The target is an endonuclease from the Parcubacteria group, possibly a single domain of it.

Target sequence: MYHVYVIESELVGRWYIGCTQDVSLRLNYHNAGKVRSTKPYIPYRLVHTETFSTLREARQREILIKKSGRIRKELKDKYSAPSSIG

Starting minibinder: SLEEIMEEVAEELVEKGLVSDDLEDVVDAIEEAAVDRVPAKNGGGALSDEEAKEFAALRDRLYRTMRRNWRELRRALKSGKGVEAMRRIFRQL

Co-folded model of the target and the binder:
């Protein structure tokens, strides 16, 4: 099983989107400061996951989320704190 | 080795047509999938601090090498020669 995951920095609200076979382990890896690009903004919390049976499906979805601001906005509205009530 | 795992992942992504046109995304995807392939043991789980430092250094070298060769790599990907081009990149690390 392959998981597309979205984590959000609790410090600055930045997102990181990735793909992994173990989301819990991967989140701990980020929060342990082992990923250079995410290290400055730890800690992160998990805000979204999508599960696929193949790497191809998961990777295609990951690329799509990274490229589409509309999809990221829809995800933020759905899984983030309800701060956009107008 | 960690470098061999990274190269295997990179070639797999190329072979499956899963390399985007964003250099940062491609390098992140290779590193991330490679980290997943290192065997976890009971009570161990993630990479050691030393392995993580080695992956970070490899990622930085890969990024610089791919950036230097990015136009050629993209051309090779479109012409069906992406695996060969990726092997060439890893030989430069």
């Amino acid at each position: 099983m392959y998981h597309v995951y979205v984590i959000e920095s609790e410090l600055v609200g930045r997102w990181y989107i990735g793909c992994t076979q173990d989301v819990s382990l991967r989140l701990n890896y980020h929060n342990a400061g082992k990923v250079r690009s995410t290290k400055p903004y730890i800690p992160y919390r998990l805000v979204h996951t999508e599960t696929f049976s193949t790497l191809r499906e998961a990777r295609q979805r990951e690329i799509l989320i990274k490229k589409s601001g509309r999809i990221r906005k829809e995800l933020k509205d759905k899984y983030s704190a309800p701060s956009s009530i107008g | 080795s960690l470098e061999e795992i990274m190269e295997e992942v990179a070639e797999e992504l190329v072979e499956k047509g899963l390399v985007s046109d964003d250099l940062e995304d491609v390098v992140d995807a290779i590193e991330e999938a490679a980290v997943d392939r290192v065997p976890a043991k009971n009570g161990g789980g993630a990479l050691s601090d030393e392995e993580a430092k080695e992956f970070a250094a490899l990622r930085d070298r890969l990024y610089r090498t791919m950036r230097r060769n990015w136009r050629e790599l993209r051309r090779a990907l479109k012409s069906g020669k992406g695996v060969e081009a990726m092997r060439r990149i890893f030989r430069q690390l």

Every structure, gain, loss and unchanged result described here is computed rather than measured.

The first round changes binder leucine 18 to lysine and aspartate 28 to proline, and the calculation strongly disfavors the pair. No reliable pose emerges. Loop residue Leu18 originally rests against target Leu55, Arg56 and Arg59, where lysine may be repelled, while proline could distort the binder's second helix.

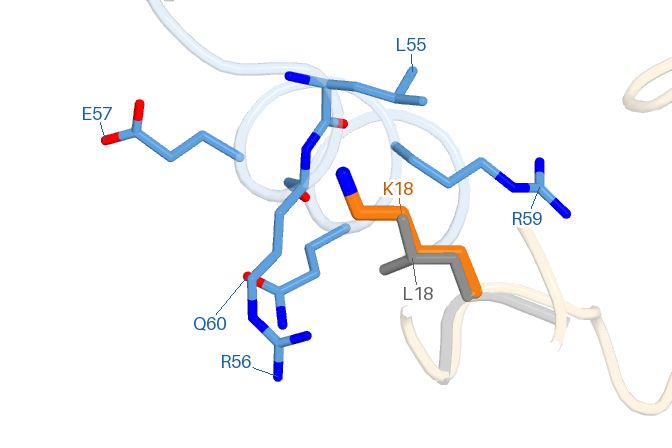
Leucine 18 to lysine, overlaid on the earlier pose near target Leu55, Arg56 and Arg59, with the old side chain gray, the new orange and target residues blue. In every panel, a dashed line is a polar contact in that particular model; a bond that most other predictions lack is treated as absent in the text.

Changing aspartate 25 to glutamate and aspartate 36 to glycine is also strongly disfavored. The pose becomes uncertain. In the parent sequence, Asp25 forms salt bridges with target Arg59 and Lys66, and Asp36 hydrogen-bonds to target Thr20 and the Gln21 backbone. Glycine forfeits those side-chain bonds and may loosen the helix.

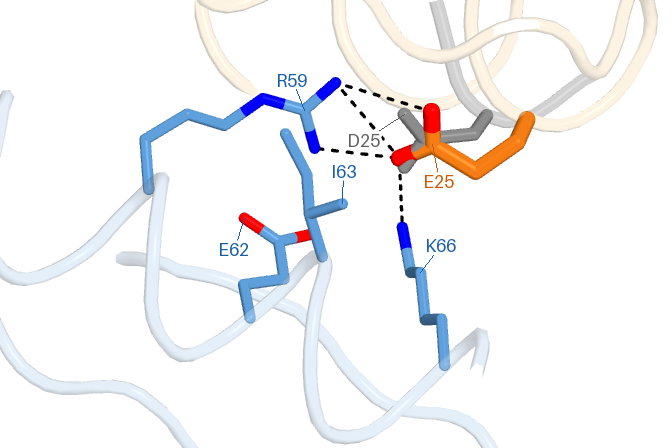
Aspartate 25 to glutamate, with target Arg59, Glu62 and Lys66.

Round three combines leucine 18 to isoleucine with alanine 29 to glutamine and is heavily disfavored. Again the binder cannot be placed reliably. Ala29 only grazes target Arg59, but a longer side chain might crowd it.

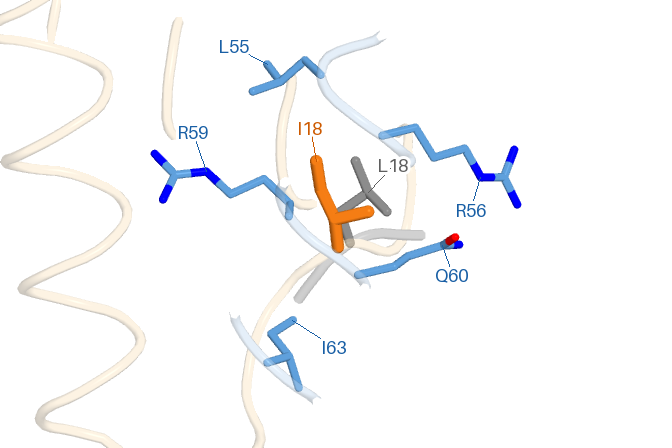
Leucine 18 to isoleucine, with target Leu55, Arg56 and Arg59.

With leucine 18 to isoleucine and glutamate 32 to alanine, the calculation is indifferent, and the parent sequence stays. Ile18 preserves leucine's contacts, which casts suspicion on Gln29 in the previous round. Ala32 gives up hydrogen bonds to target Tyr5 and Cys19 and a salt bridge to Arg26, perhaps offset by removing a charge near target Glu62.

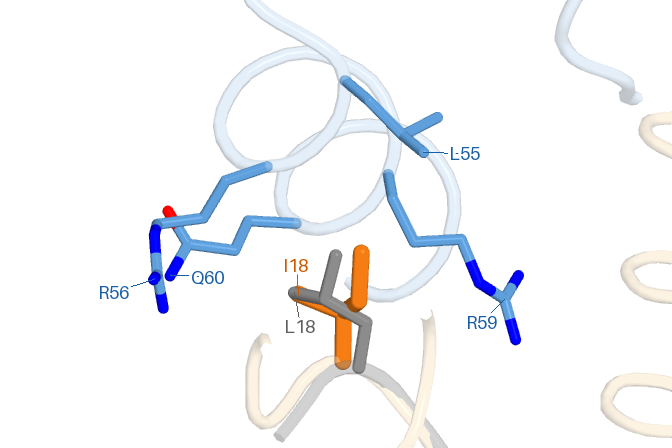
Leucine 18 to isoleucine, with target Leu55, Arg56, Arg59 and Gln60.

Leucine 18 to valine with aspartate 21 to glycine is strongly disfavored. The shorter Val18 still meets target Leu55 and Arg56 but loses Arg59, and Gly21 drops a salt bridge to target Lys67. Binder Asp25 shifts from Arg59 to Lys67, suggesting that this region slips.

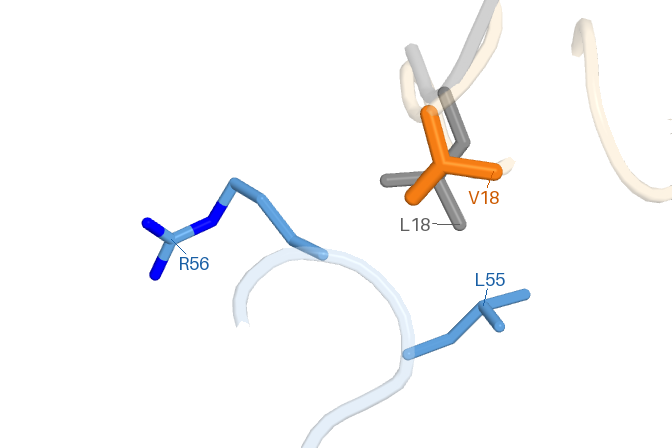
Leucine 18 to valine beside target Leu55 and Arg56, with the old binder overlaid on the new pose.

Round six changes alanine 33 to valine and proline 39 to isoleucine, and the calculation strongly favors the result, which becomes the parent sequence. Neither original residue, both in the second helix, holds a steady target contact. Val33 now lies against target Leu55, and Ile39 brushes target Leu25. Added hydrophobic contact and a more regular helix without proline could both contribute.

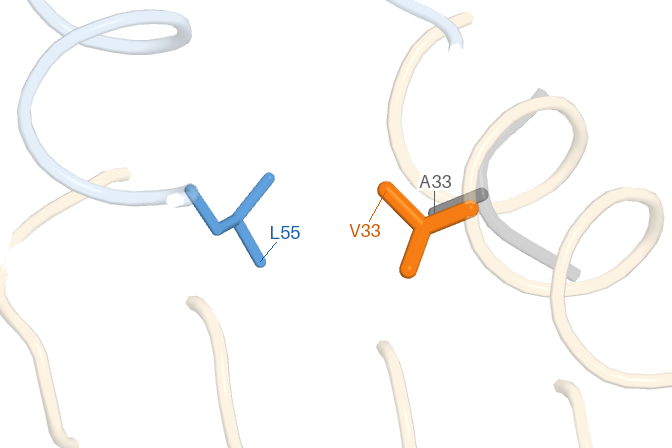
Alanine 33 to valine, with target Leu55.

Lysine 16 to glutamate with glutamate 32 to aspartate makes little difference and is not retained. Glu16, in the first helix, adds a salt bridge to target Arg56. The shorter Asp32 keeps its bonds to target Tyr16 and Arg26 but loses Tyr5 and Cys19, so the effects may cancel.

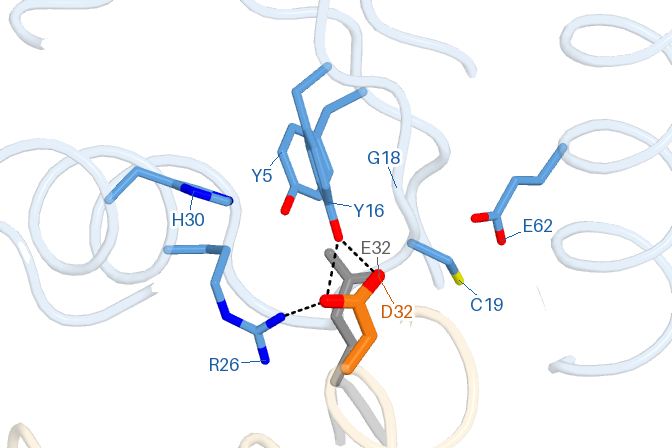
Glutamate 32 to aspartate, with target Tyr5, Tyr16, Cys19 and Arg26.

Changing both glutamate 31 and glutamate 32 to aspartate is strongly disfavored. Asp31 gains a salt bridge to target Arg26, but binder Asp36 loses its own, and Asp32 lets go of target Tyr5 and Tyr16. Adjacent aspartates, which support helices poorly, may also unsettle this segment.

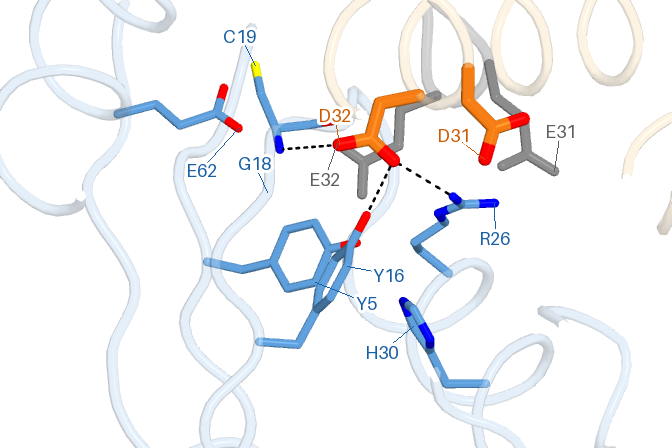
Glutamates 31 and 32 to aspartate, with target Tyr5, Tyr16 and Arg26.

The calculation heavily disfavors aspartate 36 to lysine with aspartate 60 to glutamate. No dependable pose is found. Glu60 conserves the charge that pairs with target Arg36, so the likelier cause is Lys36, which replaces a hydrogen-bond acceptor with a positive charge near target Thr20 and Arg26.

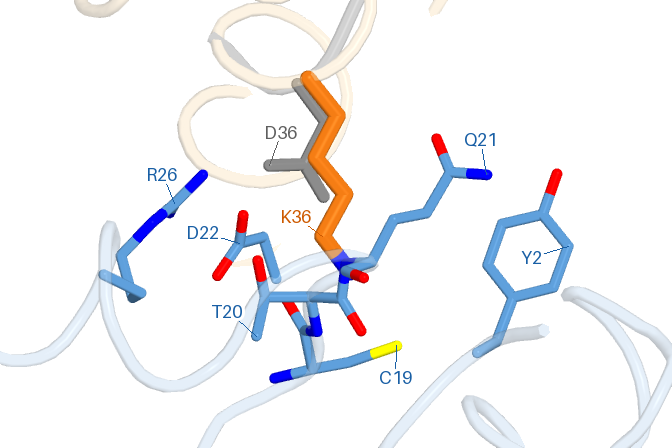
Aspartate 36 to lysine, overlaid on the earlier pose near target Thr20, Gln21 and Arg26.

Round ten pairs valine 35 to tryptophan with aspartate 60 to glutamate and is favored, giving a new parent sequence. Trp35, in the second helix, retains valine's contacts with target Arg26 and Tyr29 and extends to Leu25, a patch suited to a broad ring. Glu60, in the third helix, keeps the salt bridge to target Arg36, while binder Glu31 replaces Asp36 as a partner of Arg26. The contacts point toward tryptophan, although its effect is not isolated.

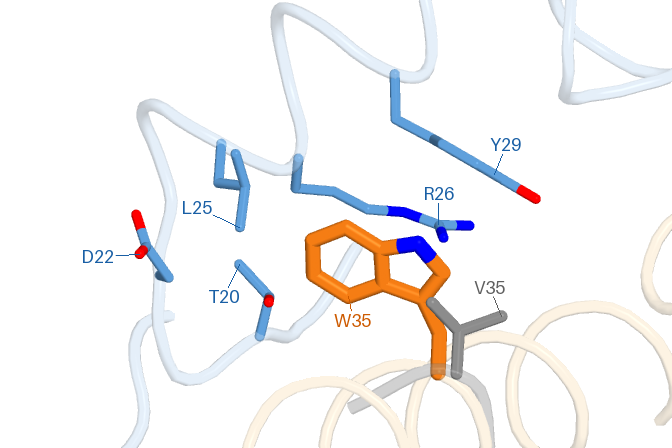
Valine 35 to tryptophan, with target Leu25, Arg26 and Tyr29.

Leucine 18 to alanine with valine 19 to serine is strongly disfavored. Ala18 loses the packing against target Arg56 and Arg59 and the backbone hydrogen bond to Arg59, while Ser19 only skims target Ile63. The loop probably needs more nonpolar bulk.

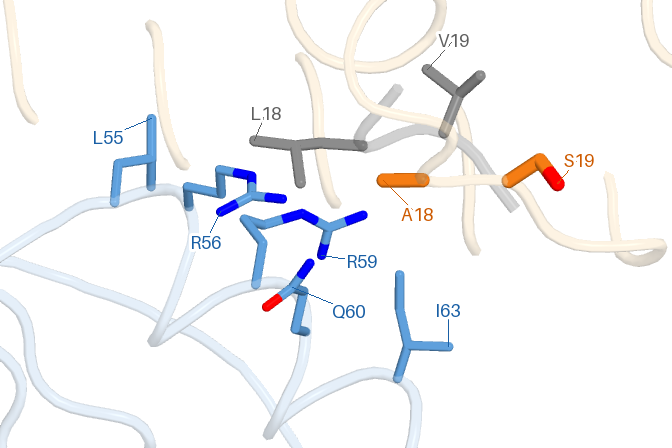
Leucine 18 to alanine and valine 19 to serine, with target Arg56, Arg59 and Ile63.

Round twelve, valine 33 to lysine with tryptophan 35 to valine, is heavily disfavored. Lys33 still meets target Leu55 and adds a hydrogen bond to the Cys19 backbone, but brings charge to a nonpolar contact. Val35 holds only target Tyr29, giving up Leu25 and Arg26.

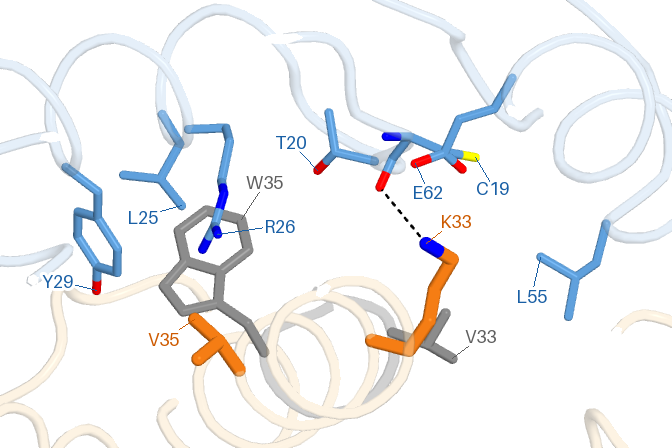
Tryptophan 35 to valine and valine 33 to lysine, with target Cys19, Leu25, Arg26, Tyr29 and Leu55.

The calculation disfavors serine 20 to tyrosine with tryptophan 35 to isoleucine. Tyr20 extends the loop's contact from target Ile63 to Lys67. Ile35 keeps target Arg26 and Tyr29 but falls short of Leu25, and binder Glu31 loses its salt bridge, which may outweigh that gain.

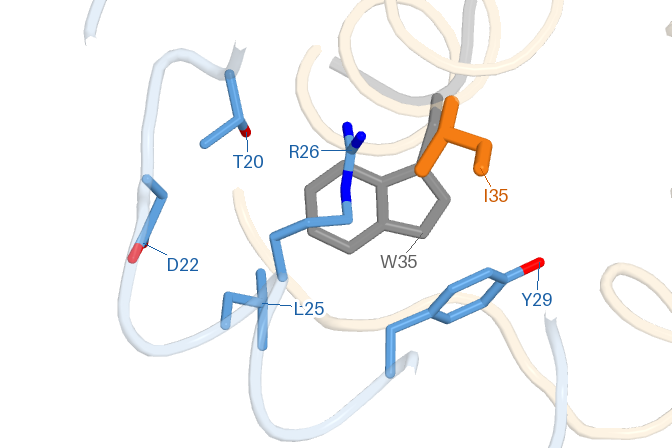
Tryptophan 35 to isoleucine, with target Leu25, Arg26 and Tyr29.

Tryptophan 35 to aspartate with glutamate 60 to serine is strongly disfavored. Asp35 trades all the ring's packing for a salt bridge to target Arg26, and Ser60 loses its bridge to target Arg36. Charge pairing seems a poor replacement for covering this patch.

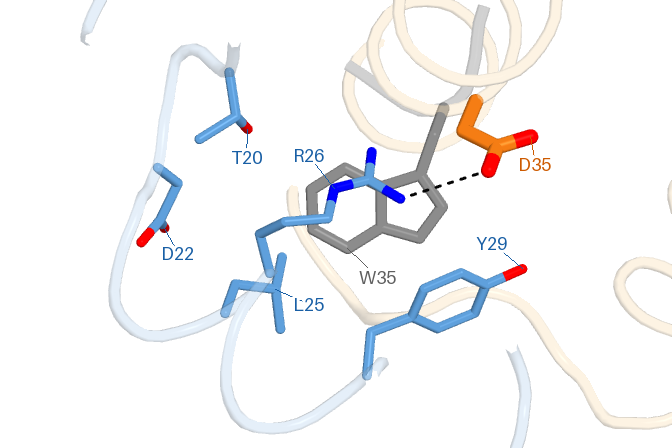
Tryptophan 35 to aspartate, with target Leu25, Arg26 and Tyr29.

In round fifteen, lysine 16 to arginine with tryptophan 35 to valine is disfavored. Arg16 keeps the backbone hydrogen bond to target Arg56 but brings like charges together. Of the ring's target partners, Val35 retains only Arg26.

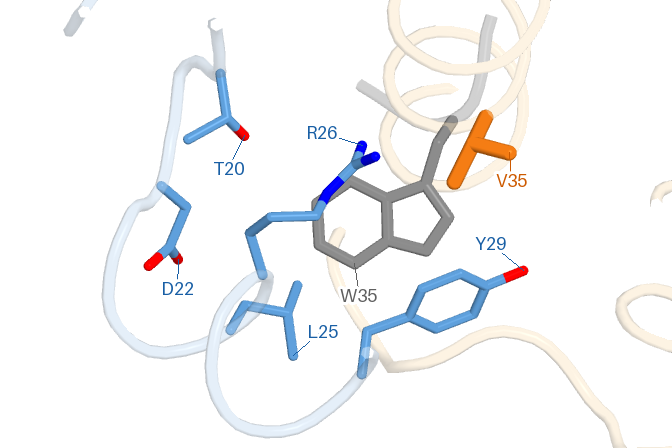
Tryptophan 35 to valine, with target Leu25, Arg26 and Tyr29.

Tryptophan 35 to valine, now with alanine 46 to lysine, is strongly disfavored. Val35 makes only glancing contact with target Arg26 and Tyr29, and loop position 46 remains at the fringe of target Leu25. Every replacement of Trp35 has fared worse, supporting a role for the ring, though each came with another substitution.

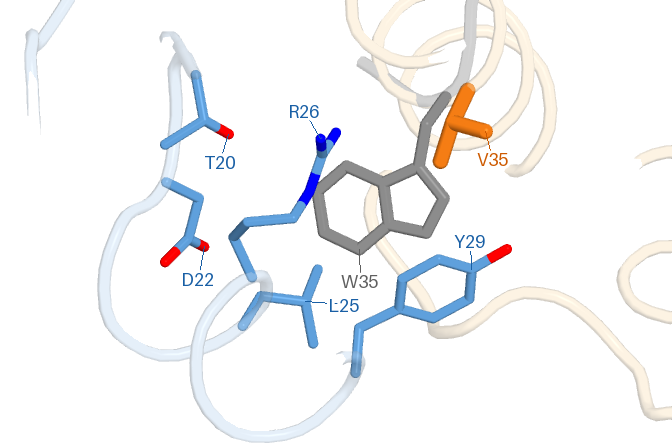
Tryptophan 35 to valine, with target Thr20, Leu25, Arg26 and Tyr29.

The calculation strongly disfavors aspartate 28 to tyrosine with isoleucine 39 to tyrosine. Tyr28 settles against target Ser37, Tyr39 meets target Leu25 as isoleucine does, and binder Ala52 loses target Lys34. These modest changes do not explain so large a decline.

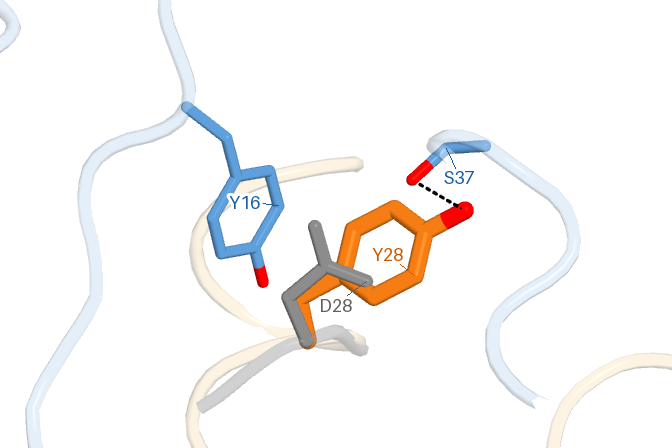
Aspartate 28 to tyrosine, with target Tyr16 and Ser37.

Lysine 16 to phenylalanine with glutamate 60 to arginine is roughly neutral, leaving the parent sequence in place. Phe16 exchanges a backbone hydrogen bond for packing against target Arg56, while Arg60 puts a like charge beside target Arg36. Either the lost salt bridge matters little or the new packing compensates.

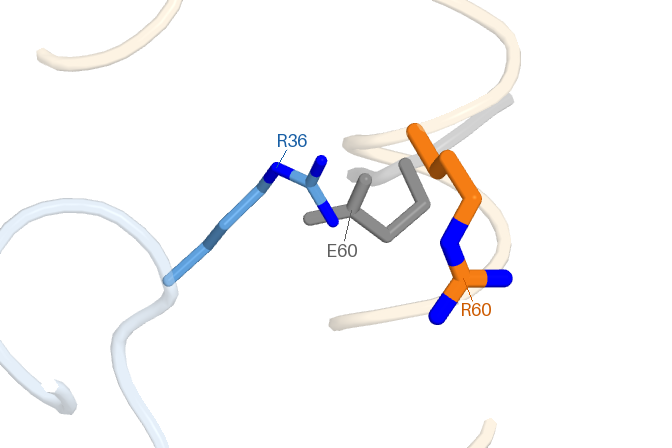
Glutamate 60 to arginine, with target Arg36.

Aspartate 36 to glutamate with aspartate 49 to asparagine is disfavored. Glu36 preserves the contacts with target Thr20 and Gln21, and Asn49 gains a hydrogen bond to target Lys34. The contacts offer no clear reason, although the variant loses a negative charge near that lysine.

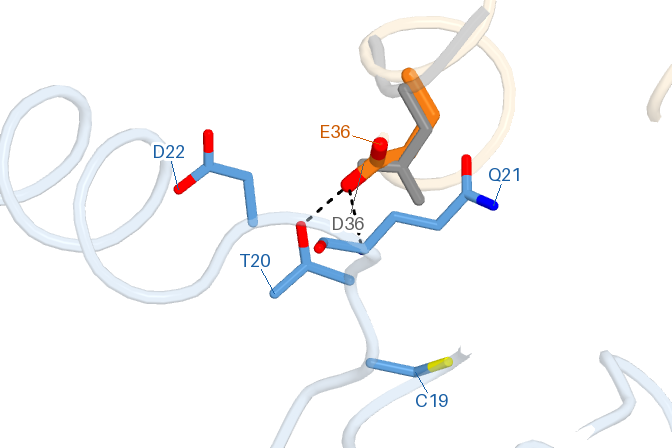
Aspartate 36 to glutamate, with target Thr20 and Gln21.

The best design comes from round ten and carries alanine 33 to valine, valine 35 to tryptophan, proline 39 to isoleucine and aspartate 60 to glutamate. The calculation strongly favors it over the start and models its interface with confidence.

Final sequence: SLEEIMEEVAEELVEKGLVSDDLEDVVDAIEEVAWDRVIAKNGGGALSDEEAKEFAALRERLYRTMRRNWRELRRALKSGKGVEAMRRIFRQL

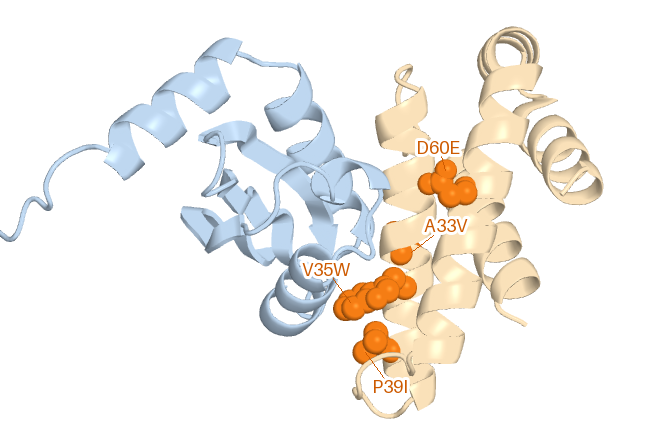
The final complex, with the target pale blue, the binder pale orange and side chains that differ from the start as orange spheres.

Against this target, the predictions favor a binder whose second helix covers nonpolar surface: a large aromatic at position 35 over target Leu25, Arg26 and Tyr29, valine at 33 against Leu55, and isoleucine at 39 against Leu25. Binder loop position 18 suits leucine or isoleucine against target Arg56 and Arg59. Acidic residues surround these contacts, with binder Asp25 facing target Arg59 and Lys66, Glu31 and Glu32 facing Arg26, and Asp36 bonding to Thr20 and Gln21. Binder positions 16, 32 and 60 appear more tolerant.

The predictions argue against shrinking binder residues 18 or 35, placing lysine at 18, 33 or 36, enlarging Ala29, and putting proline, glycine or adjacent aspartates in the second helix. Because every round changes two residues, these preferences remain inferences about predicted binding.